Biochemist: The target is RNA 2',3'-cyclic phosphodiesterase from Gracilibacillus: MNNKNKHYFIAVEIDTETKKWLYQLQQTLKNDFYYKNWVDKNDFHITLHFFGAIERSTLNHVANQLEQLDPKAFTAEIGGLSTFGSANKPRVLWIGVENKPALVQLHHEIQQIVGQYVPIDKRAFTPHITLAKKWASEQQLQHNTILNQPTGEKYLHVNKVVIYEIHPEKKQKYQIWRQFELK

The starting nanobody, numbered sequentially, is: QWQLVESGGGLVQAGGSLRLSCTASGFTVSDAQMGWYRQTAGNEREWVAAIYISGSTYYADSVKGRFTISRDNAKNTVYLQMNSLKPEDTAVYYCAAYDLLLGDGDPDNIYWGQGTPVTVSS

Structural biologist: All structures and binding changes here come from computational modelling rather than measurement.

Biochemist: What does Y58W do in the binder's CDR2?

Structural biologist: Tyr58 lies against target Ile54 and Val118 and hydrogen-bonds to the Glu55 backbone. With tryptophan, the design ranks far worse. The larger ring reaches target Tyr117 and Val118 but loses Ile54 and the hydrogen bond, suggesting a poor fit.

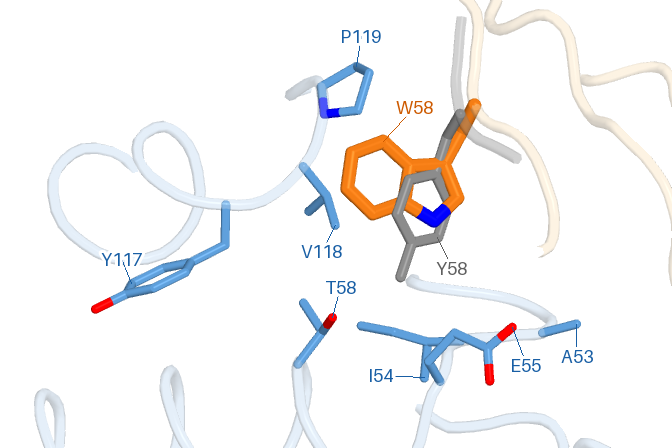
Y58W near target Ile54, Tyr117 and Val118, with the old side chain gray, the new orange and target residues blue. Only one of the repeated predictions is pictured each time, with dashes for its possible hydrogen bonds; a bond that most other predictions lack is treated as absent in the text.

Biochemist: And Y58N, replacing that same tyrosine?

Structural biologist: It ranks worse than the parent sequence. Asparagine only grazes target Val118 and is probably too short and polar to cover this hydrophobic patch.

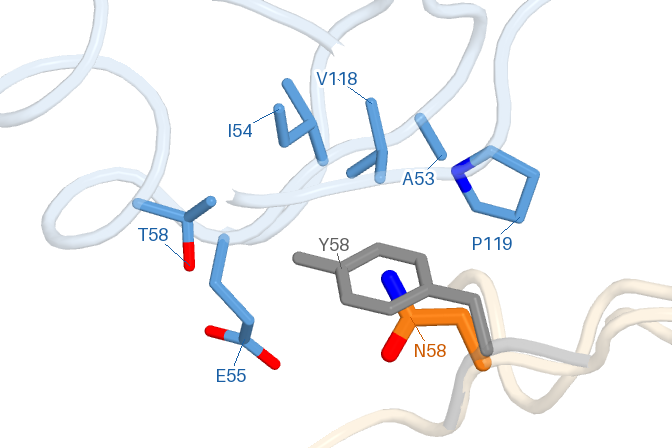
Y58N beside target Ile54 and Val118.

Biochemist: What about G103H+D104E in CDR3?

Structural biologist: Gly103 has no stable partner, while Asp104 forms a salt bridge with target Lys133. The ranking hardly moves. His103 meets target Arg123, and Glu104 touches target His45 and hydrogen-bonds to Thr130, perhaps offsetting the lost bridge.

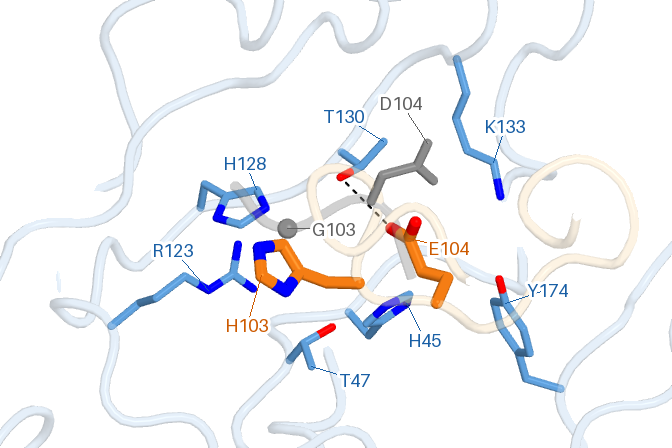
G103H+D104E near target Arg123, Thr130 and Lys133, with the old binder overlaid on the new pose.

Biochemist: How does Y58I+L100F fare?

Structural biologist: Besides Tyr58, this replaces CDR3's Leu100, which touches target Phe50 and hydrogen-bonds through its backbone to Arg123. The design ranks about level. In a shifted pose, Ile58 contacts target Ala53 and Ile54, while Phe100 keeps Phe50. Covering Ile54 may matter more than tyrosine's hydrogen bond, though the paired swap clouds that inference.

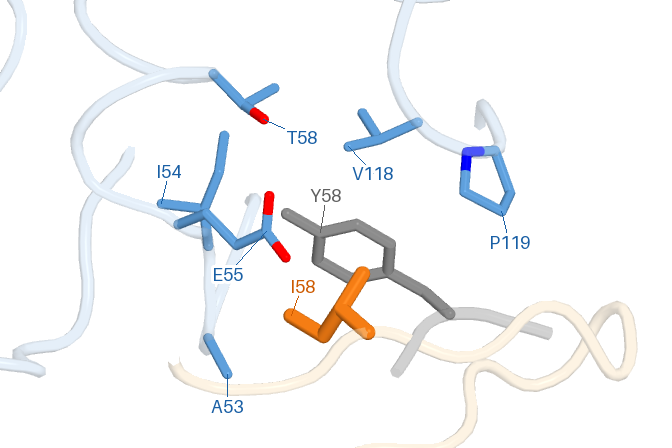
Y58I beside target Ala53 and Ile54.

Biochemist: What happens with S56M+D99S?

Structural biologist: Ser56 in CDR2 rests on target Pro119, and Asp99 in CDR3 pairs with target Arg91. This is a far poorer predicted binder, and it cannot be placed reliably. Crowding at Pro119 or losing the salt bridge could be responsible.

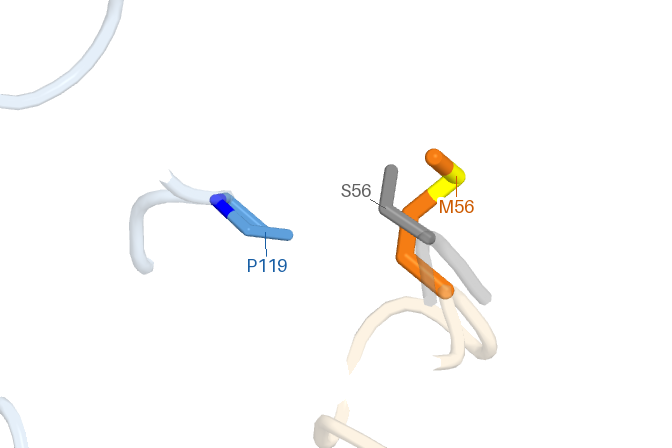
S56M beside target Pro119.

Biochemist: And Y52W+Y58H?

Structural biologist: These CDR2 tyrosines cover target Pro119, Ile54 and Val118. The modelled interface deteriorates sharply. No dependable arrangement emerges, so contacts cannot tell us which swap is responsible.

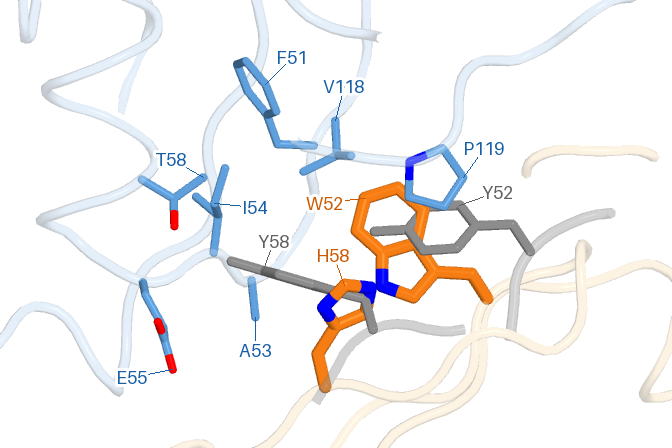
Y52W+Y58H near target Ile54, Val118 and Pro119.

Biochemist: What does D108E change?

Structural biologist: Asp108 in CDR3 pairs with target Lys173, and its backbone hydrogen-bonds to Lys134. The ranking is essentially unchanged. Glutamate keeps the charge and both interactions, which probably explains the tolerance; an added hydrogen bond to target Asn37 brings no evident benefit.

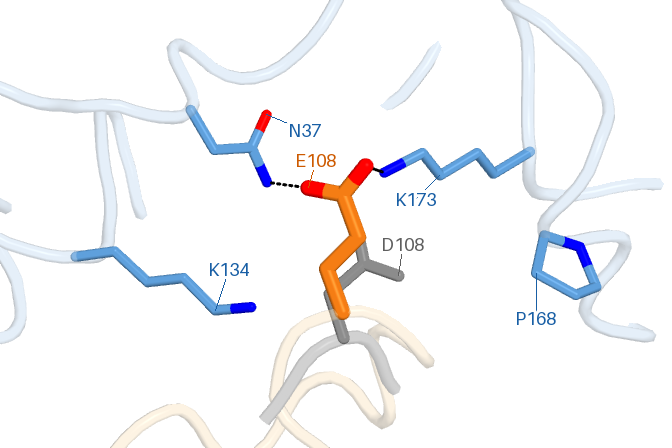
D108E among target Asn37, Lys134 and Lys173.

Biochemist: And next door, N109D?

Structural biologist: Asn109 only brushes target Lys133 and Lys134. The modelled interface improves, and this becomes the parent sequence. Aspartate forms salt bridges with both lysines, so the gain likely comes from adding complementary charge with almost no change in size.

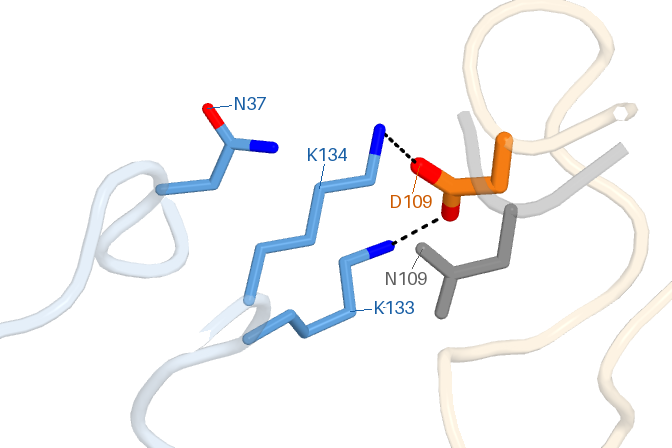
N109D beside target Lys133 and Lys134.

Biochemist: How does D104I+P107H compare?

Structural biologist: In the new parent sequence, Asp104 touches target Phe9, and Pro107 touches target His7, Ile166 and Pro168. The design ranks about the same. Ile104 meets target Thr47, while His107 finds no lasting partner. The contacts don't explain why this costs so little.

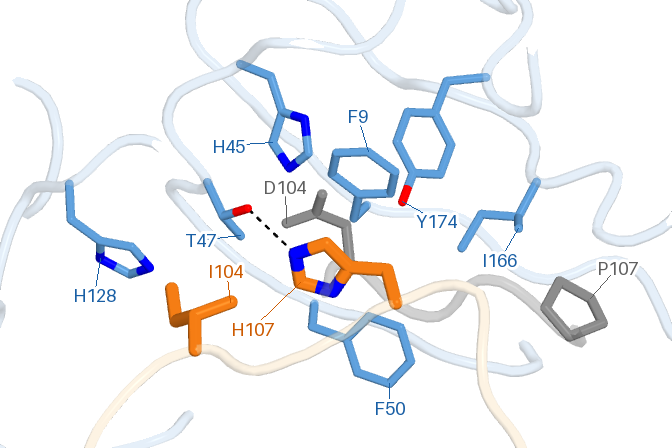
D104I+P107H near target Phe9, Thr47 and Ile166, with the old binder overlaid on the new pose.

Biochemist: What about Y58H+D108L?

Structural biologist: Tyr58 still contacts target Ile54, Glu55 and Val118, and Asp108 holds target Lys134 and Lys173. This design ranks far worse. His58 sits on target Val118 and Pro119, leaving Ile54 and Glu55. Leu108 touches Lys173 without pairing its charge, and binder Asp106 loses its bridge to that lysine too. Either swap could contribute.

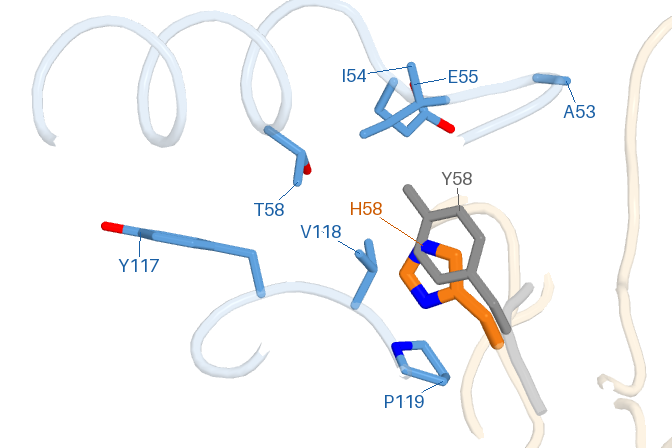
Y58H near target Ile54, Val118 and Pro119.

Biochemist: What does L102P do in CDR3?

Structural biologist: Leu102 leans against target Arg91 and Lys133. Predicted binding holds steady. Proline contacts target Val92 and makes a backbone hydrogen bond to His128, apparently an even trade.

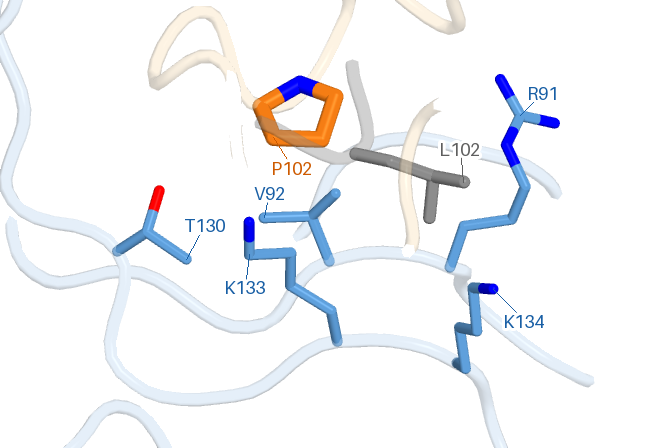
L102P near target Arg91, Val92 and Lys133.

Biochemist: And Y58P+L102F?

Structural biologist: That replaces the same leucine along with the tyrosine covering target Ile54 and Val118. The result is a much poorer predicted binder, with no trustworthy placement. Proline may distort CDR2, but its effect cannot be separated from phenylalanine's.

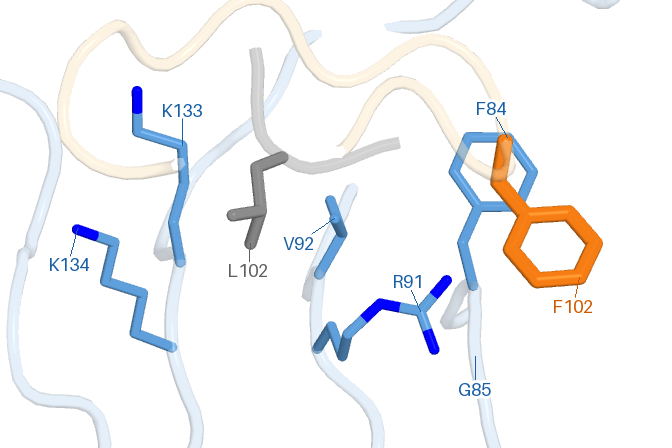
L102F near target Phe84, Arg91 and Lys133, with the variant overlaid on the earlier pose.

Biochemist: How about Q33R+L102G?

Structural biologist: Gln33 in CDR1 only skims target Phe50 and Phe51, while Leu102 contacts target Arg91 and Lys133. The design ranks better and becomes the parent sequence. Arg33 lies against Phe50, hydrogen-bonds to both phenylalanines' backbones and forms a salt bridge with target Asp121. Gly102 makes only glancing contact with target Val92, His128 and Thr130. Arginine's reach and charge plausibly help, though neither swap is assessed alone.

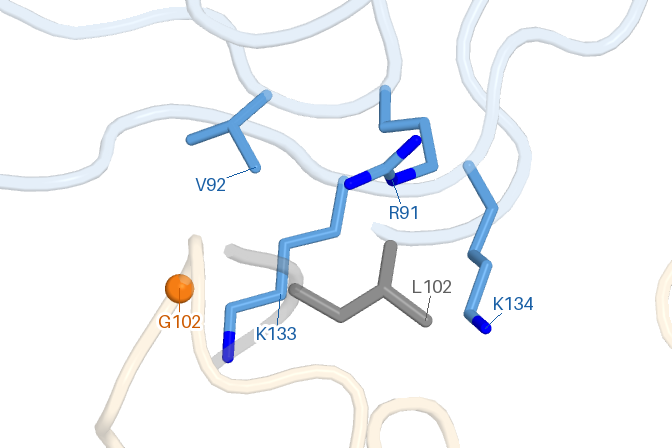
L102G near target Arg91, Val92 and Lys133.

Biochemist: What happens with R33V?

Structural biologist: This replaces the arginine linking target Phe50, Phe51 and Asp121. The modelled interface deteriorates greatly. Valine makes no persistent contact, and binder Tyr52 also loses Asp121. That supports a need for arginine's length and polar tip here, without settling what Gly102 contributes.

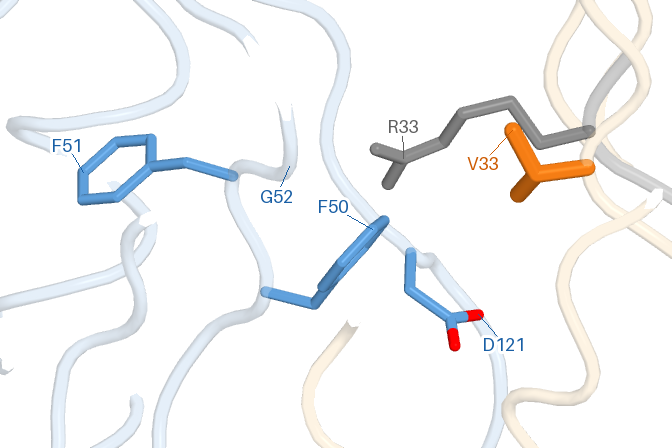
R33V near target Phe50, Phe51 and Asp121.

Biochemist: And D108N?

Structural biologist: In this parent sequence, Asp108 hydrogen-bonds to target Asn37 and, through its backbone, Lys134. The two designs rank about equally. Asn108 merely grazes target Lys134 and Lys173, suggesting that the charge and those bonds are dispensable here.

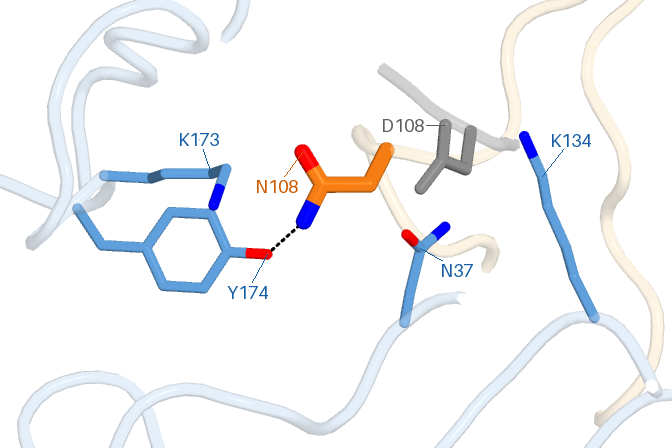
D108N near target Asn37, Lys134 and Lys173.

Biochemist: Which design comes out best overall?

Structural biologist: The one carrying Q33R+L102G+N109D. It ranks far better than the start and has a confidently predicted interface: QWQLVESGGGLVQAGGSLRLSCTASGFTVSDARMGWYRQTAGNEREWVAAIYISGSTYYADSVKGRFTISRDNAKNTVYLQMNSLKPEDTAVYYCAAYDLLGGDGDPDDIYWGQGTPVTVSS

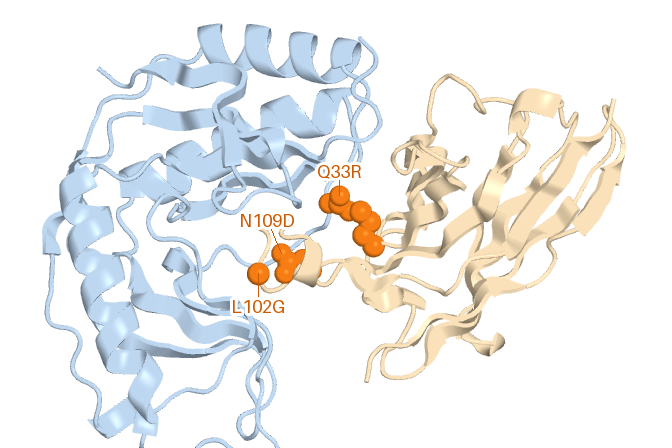
The final complex, with the target pale blue, the binder pale orange and side chains differing from the start as orange spheres.

Biochemist: So what does this target want from a binder?

Structural biologist: The predictions favor arginine at binder position 33, reaching target Asp121 and the Phe50 and Phe51 backbones, and aspartate at 109, facing target Lys133. At binder position 58 they favor hydrophobic coverage of target Ile54: tyrosine supplies it, and isoleucine is tolerated alongside L100F. Binder positions 102 to 104, 107 and 108 accept some variation.

They disfavor valine at 33 and tryptophan or asparagine at 58. Histidine or proline at 58 also looks risky, as does replacing binder Tyr52 or Ser56 beside target Pro119, or Asp99 opposite target Arg91, although that evidence comes only from paired swaps.